Engineer: The surface to cover is an aromatic stretch of helix and the loop after it, edged with charged residues, on a HepT-like domain-containing protein.

The target sequence is: MSETIQTLRAILTESREQLDELYRTVNQVYDEDLPKIGRSNRSALMVAGLLENYYTCLETLFVRIAQTFENNLSPERWHTDLLERMALSIEGVRIAAVSRENQSRLTELLKFRHFRRYFFELEYDWDRLAFLRKKLDQAHPVVLRDLATFDEFLHALNAK

The starting 80-residue minibinder is: MSVEERLEILKEIISKATDEKVKKRLSAALKFIKDAYEKGDDEENIRYYIKFLAKLVQKYREAFSDEDLEKARKILEELS

This is the structural model for those sequences.
Amino acid sequence: MSETIQTLRAILTESREQLDELYRTVNQVYDEDLPKIGRSNRSALMVAGLLENYYTCLETLFVRIAQTFENNLSPERWHTDLLERMALSIEGVRIAAVSRENQSRLTELLKFRHFRRYFFELEYDWDRLAFLRKKLDQAHPVVLRDLATFDEFLHALNAK
Amino acid sequence: MSVEERLEILKEIISKATDEKVKKRLSAALKFIKDAYEKGDDEENIRYYIKFLAKLVQKYREAFSDEDLEKARKILEELS
């Protein structure tokens, strides 16, 4: 039990670092690469892939949180509603891992990942990528804050 | 004509595709859009998805008769 929480804390720390690195990479693409190579289909694929990787990294962490706290509950809907569940506190089990203010922003990233699966062979609209970039800019500092709060919760569980 | 009636006509047209891979591909894309309507996604997002379904139909235009293609294009324009 204590070892399980310690493992999740290590994963959470690594995930926070990976998310921050992905966000910095998005910024580097916009600030350093796009001025040099332009807004093309290839550079759009690069941005789209980074946006997808960001959400995938976050979702991977959410799966590990769910496995740690919710595996013995009724997990039947968590696969389709995982983000929504991370925004809920489960009394006696765990606090929310996602604040309510950030849920809608992260939902747009999730929708974009689903969209890519169904329209993968088409060129992306740079206005849409800009919309998603704005959502990521708003979401990322809140993601880091929410995960820091969740780590404090995990720390408190270990002290018992 | 309602959104649901328009989506059903698109489903019928897609079912006539002469290539099974195209039929599966477009059916999956249409289902994604139907699900977005059902979940109450923003109108702007749904219009964006419709725009891309139209592009996908155009990409695979050879799988359809000219009559069906024109009918699909008109419906997709009305939804966007």

Analyst: The binder's second and third helices lie against target Phe115, Tyr118, Phe119 and Leu122. However plausible, all structures and binding effects here are computed, not measured. Each candidate is built from and compared with the template, the best design so far.

Engineer: What would you anticipate from A29S/F32M/F52P?

Analyst: A large predicted decline, with no reliable placement of the binder. In the template, all three positions touch target Phe119, and both phenylalanines also meet target Phe115. Proline may disrupt the third helix, but the swaps' effects cannot be separated.

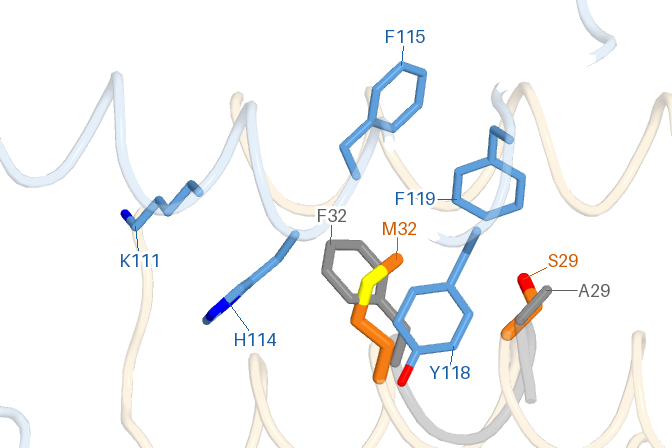
F32M and A29S near target Phe115 and Phe119, with old side chains gray, new ones orange and target residues blue. The close-ups each come from a single predicted structure, whose polar contacts are dashed; some don't hold up in repeat predictions, and the text doesn't count them.

Engineer: Would R25F/A29L/K59A make binding stronger?

Analyst: No, it is predicted to weaken, and the new contacts are uncertain. Binder Arg25 forms a salt bridge with target Glu121, which binder Lys59 also touches. Removing those positive charges may cost attraction, while leucine could crowd target Phe119.

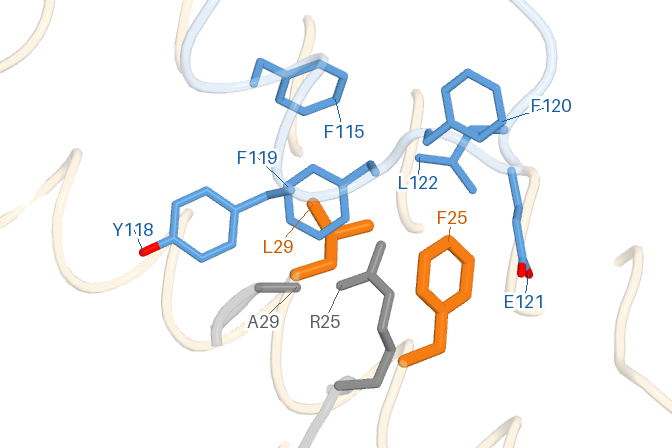
R25F and A29L near target Tyr118, Phe119 and Glu121.

Engineer: Tell me plainly whether N45D/Y48W/K59N helps or harms.

Analyst: It harms predicted binding, leaving no dependable pose. Binder Asn45 hydrogen-bonds to target Glu108 and Arg128, and aspartate might repel that glutamate. The other swaps alter packing against target Phe115 and Glu121, so the cause stays open.

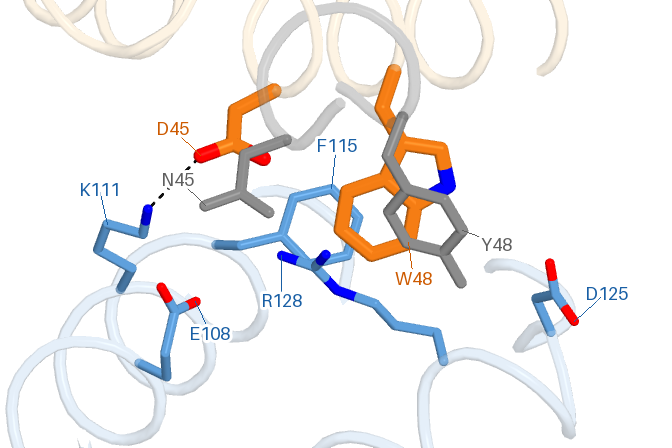
Y48W and N45D near target Glu108, Phe115 and Arg128.

Engineer: Rate A28L/F32I/L53I: helps, hurts, or neutral?

Analyst: Hurts, by prediction, and the docking is uncertain. Binder Ala28 and Phe32 both rest on target Tyr118, while binder Leu53 grazes target Phe119. Branched replacements may fit this aromatic surface poorly.

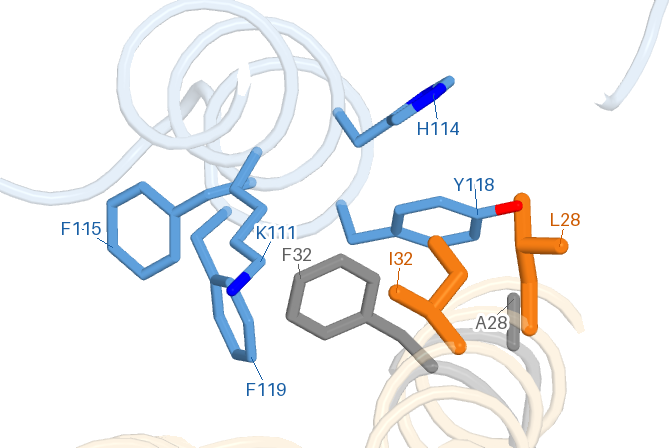
F32I and A28L laid onto the earlier pose, near target Phe115, Tyr118 and Phe119.

Engineer: How would binding shift with R25W/L56Y/Y60K?

Analyst: It is expected to weaken, with no clear bound arrangement. Target Glu121 has a salt bridge from binder Arg25, packing from Leu56 and a hydrogen bond from Tyr60. Replacing them together probably unsettles the hold on that loop.

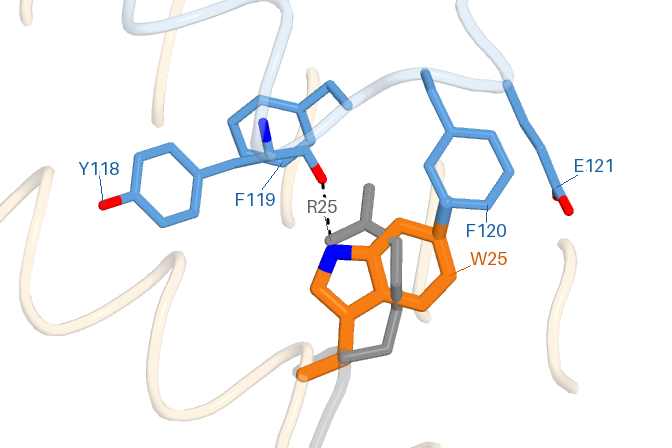
R25W near target Tyr118, Phe120 and Glu121.

Engineer: What outcome would you anticipate for A29W alone?

Analyst: A steep predicted decline. Binder Ala29 sits directly against target Phe119. The candidate has no trustworthy pose, but a space that suits a methyl group probably cannot take an indole ring.

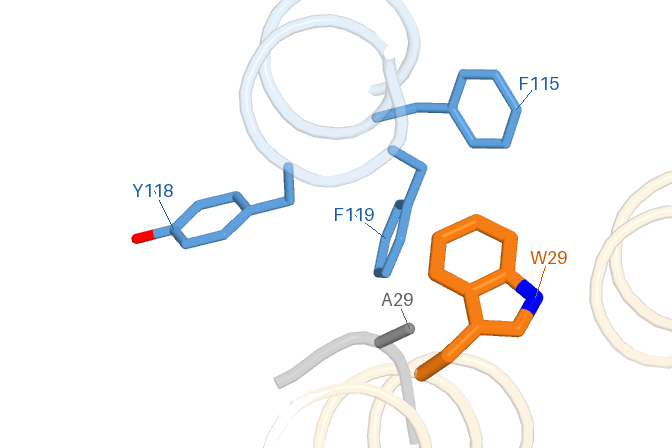
A29W near target Phe115, Tyr118 and Phe119.

Engineer: If the binder carried F32W/N45Y/K51R, would it bind more strongly?

Analyst: No, modelled binding weakens and the geometry is unresolved. Larger rings might disturb binder Phe32's aromatic packing or Asn45's hydrogen bonds. Binder Lys51 only brushes target Asp125 in the template.

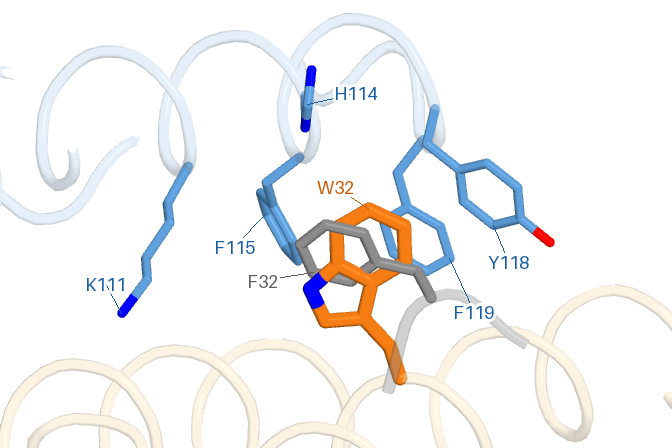
F32W near target His114, Phe115, Tyr118 and Phe119.

Engineer: Plainly, does Y49W help or harm?

Analyst: It harms, in the prediction. Binder Tyr49 leans on target Phe115, and the broader tryptophan may not fit there, though no reliable structure confirms that.

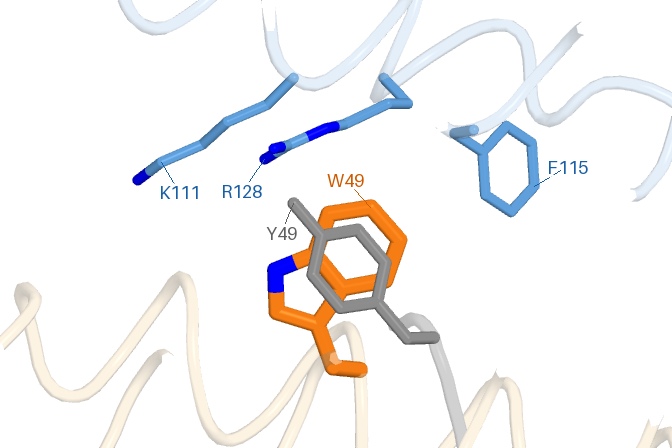
Y49W near target Lys111, Phe115 and Arg128.

Engineer: How do you rate F32L?

Analyst: Neutral for predicted binding, so the template stays. Leucine keeps contact with target Phe115 and Phe119 but gives up His114 and Tyr118. Other contacts rearrange, with binder Arg25's hydrogen bond moving from the backbone of target Tyr118 to that of Phe119. An aromatic ring seems optional at binder position 32.

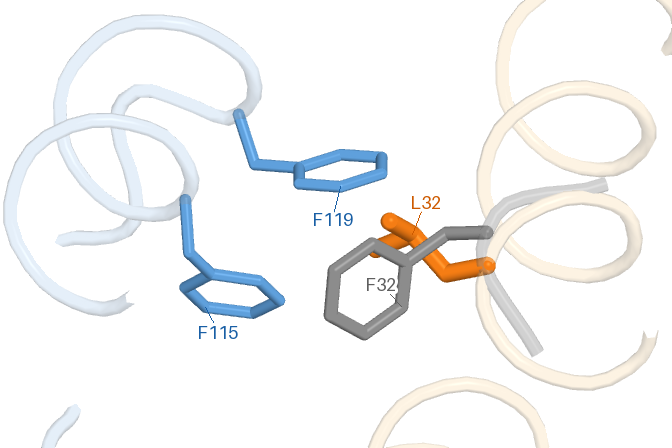
F32L near target Phe115 and Phe119, with the old binder laid onto the new pose.

Engineer: How would binding shift with T18S?

Analyst: No real shift is predicted. Neither threonine nor serine in this binder loop makes steady contact with the target, and the swap is not kept.

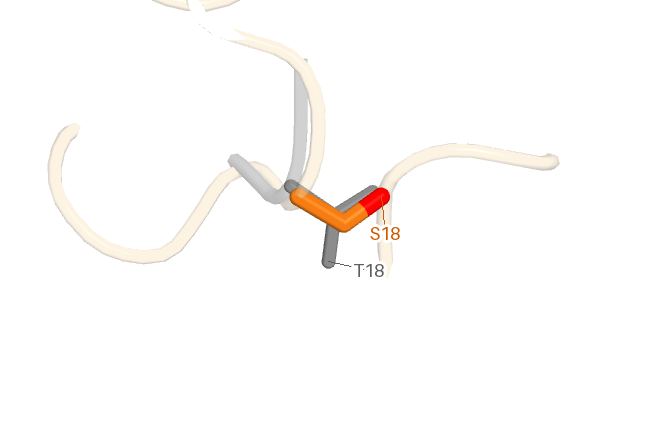
T18S, with no target residue close enough to draw.

Engineer: What would you expect from Y48F/F52V/L56Q?

Analyst: Essentially no predicted change, so the starting design remains the template. Binder Phe48 keeps tyrosine's packing partners, and Val52 retains target Phe115 and Phe119 but loses Leu122. Binder Gln56 trades packing for a hydrogen bond to the backbone of target Phe120. Gains and losses may offset each other.

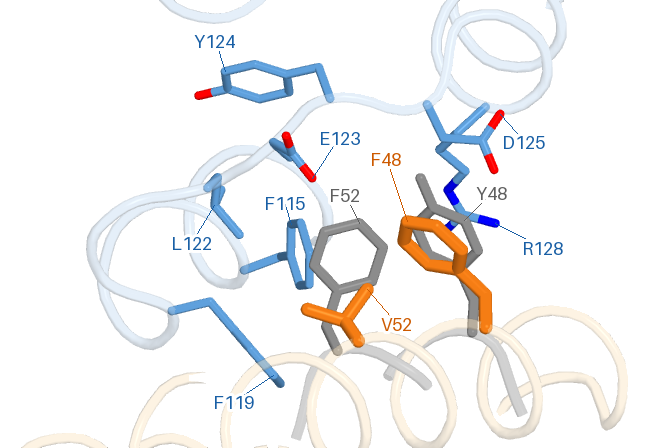
F52V and Y48F near target Phe115, Phe119, Leu122 and Arg128.

Engineer: Would I33M/Y48F/Y49L strengthen binding?

Analyst: No, it is predicted to weaken greatly, without a settled pose. Both binder tyrosines rest against target Phe115, while binder Ile33 skims target Phe119. Y48F also appears in the previous, neutral candidate, which casts suspicion on the other swaps without isolating either.

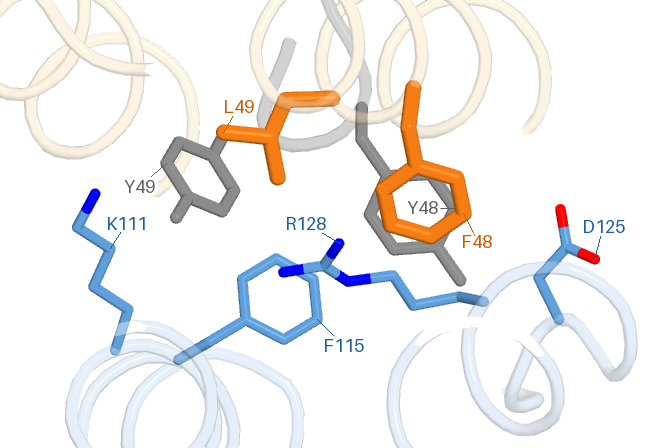
Y48F and Y49L near target Phe115, Asp125 and Arg128.

Engineer: Tell me whether F52Y helps or harms.

Analyst: It helps predicted binding greatly, and this candidate becomes the template. The ring still packs against target Phe115, Phe119 and Leu122, and the added hydroxyl hydrogen-bonds to the backbone of target Glu123 and Asp125. It probably anchors the loop without sacrificing hydrophobic contact.

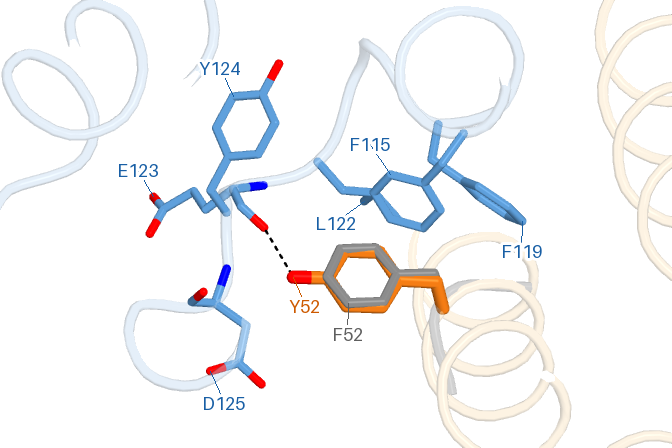
F52Y near target Phe115, Phe119, Leu122, Glu123 and Asp125.

Engineer: Rate Y52W: helps, hurts, or neutral?

Analyst: Hurts badly, by prediction, with no credible docking. Tryptophan lacks the hydroxyl that binder Tyr52 offers the target backbone, and its bulk may also crowd the site.

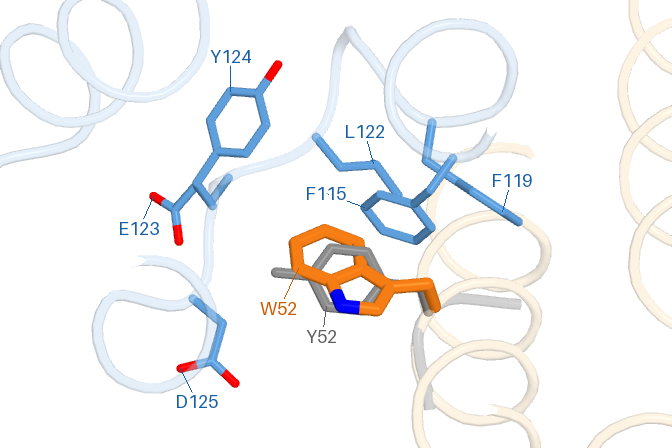
Y52W near target Phe115, Leu122, Glu123 and Asp125.

Engineer: How would binding shift if the binder took on R25N?

Analyst: It is expected to weaken sharply. Binder Arg25 bonds to target Tyr118's backbone, lies against Phe120 and pairs with Glu121, whereas the short, neutral asparagine scarcely reaches Glu121. Binder Lys59 gains a salt bridge to that glutamate, apparently too little to compensate.

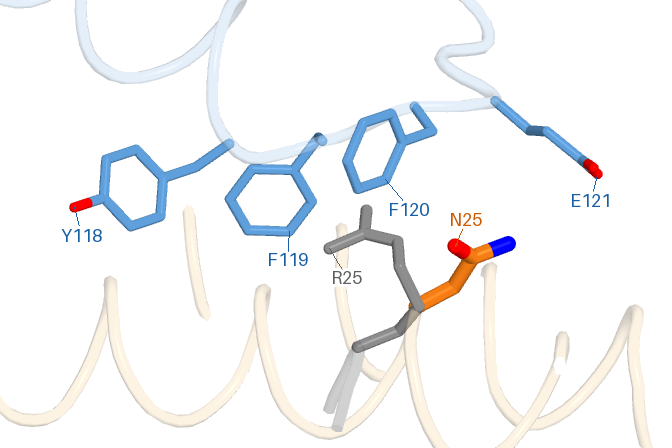
R25N near target Tyr118, Phe120 and Glu121.

Engineer: What do you anticipate from K55Y?

Analyst: A large computed decline. Binder Lys55 lies against target Leu122, where a rigid ring may fit worse than a flexible chain. The new pose is too uncertain to tell.

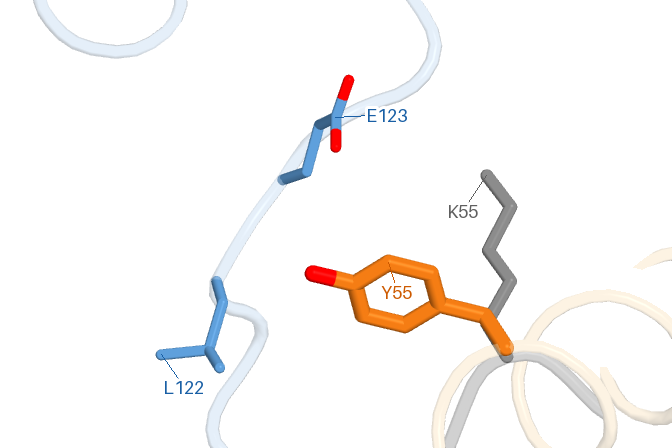
K55Y near target Leu122 and Glu123.

Engineer: Would binding get stronger with F64L?

Analyst: Yes, it is predicted to strengthen, and the swap joins Tyr52 in the template. Neither residue at this binder loop position touches the target steadily, so contacts do not explain the gain.

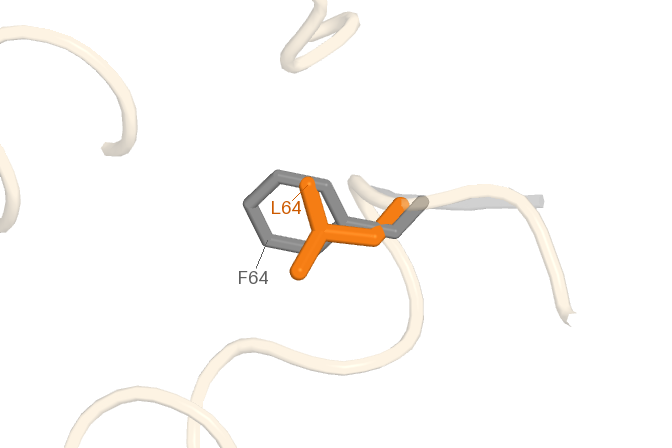
F64L, with no target residue close enough to draw.

Engineer: Does A28Y/A29Y/Y52K help or harm?

Analyst: It harms predicted binding severely, and no convincing pose emerges. Lysine removes binder Tyr52's ring and hydroxyl, while bulky tyrosines replace the alanines facing target Tyr118 and Phe119. Any of these could contribute.

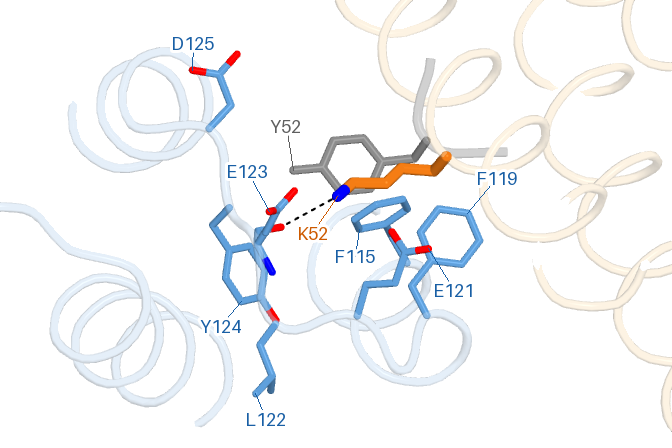
Y52K near target Phe115, Phe119, Glu123 and Asp125.

Engineer: How do you rate K16N/L30Y/I46L?

Analyst: It helps, by prediction, and all three swaps enter the template. None of these positions steadily touches the target before or after. Elsewhere, binder Ile33 and Leu53 gain packing against target Phe119, and binder Leu56 against target Glu121. The helices may settle differently, though no single swap can take the credit.

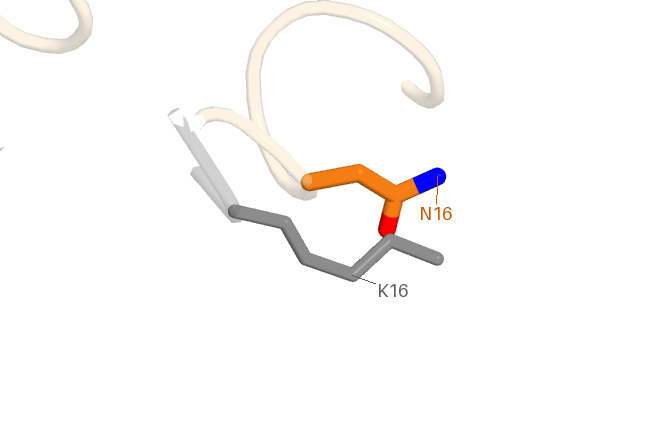
K16N, with no target residue close enough to draw.

Engineer: Which design ranks best overall?

Analyst: The one carrying K16N/L30Y/I46L/F52Y/F64L, which has a confidently modelled interface and is predicted to bind far better than the start.

Its sequence is: MSVEERLEILKEIISNATDEKVKKRLSAAYKFIKDAYEKGDDEENLRYYIKYLAKLVQKYREALSDEDLEKARKILEELS

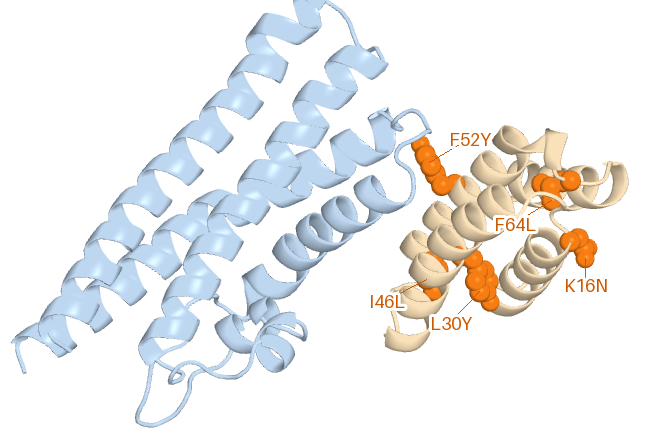
The final complex, with the target pale blue, the binder pale orange and side chains that differ from the start as orange spheres.

Engineer: What does this target want from a binder?

Analyst: The predictions favor close hydrophobic packing around target Phe115, Tyr118, Phe119 and Leu122, with polar anchors on the loop. The clearest binder preferences are Tyr52, which combines packing with backbone hydrogen bonds, and Arg25, whose reach and charge suit target Glu121.

Around those, they favor a small residue at binder position 29, phenylalanine or leucine at 32, and keeping Tyr49 and Lys55. Binder Ala28, Tyr48 and Leu56 add packing, and Asn45 and Tyr60 add hydrogen bonds, though none of those is varied alone. Positions away from the interface can matter too. The predictions argue against trading Arg25 for a short neutral residue and against extra bulk at the contact surface, particularly tryptophan at binder positions 29, 49 or 52 and tyrosine at 55.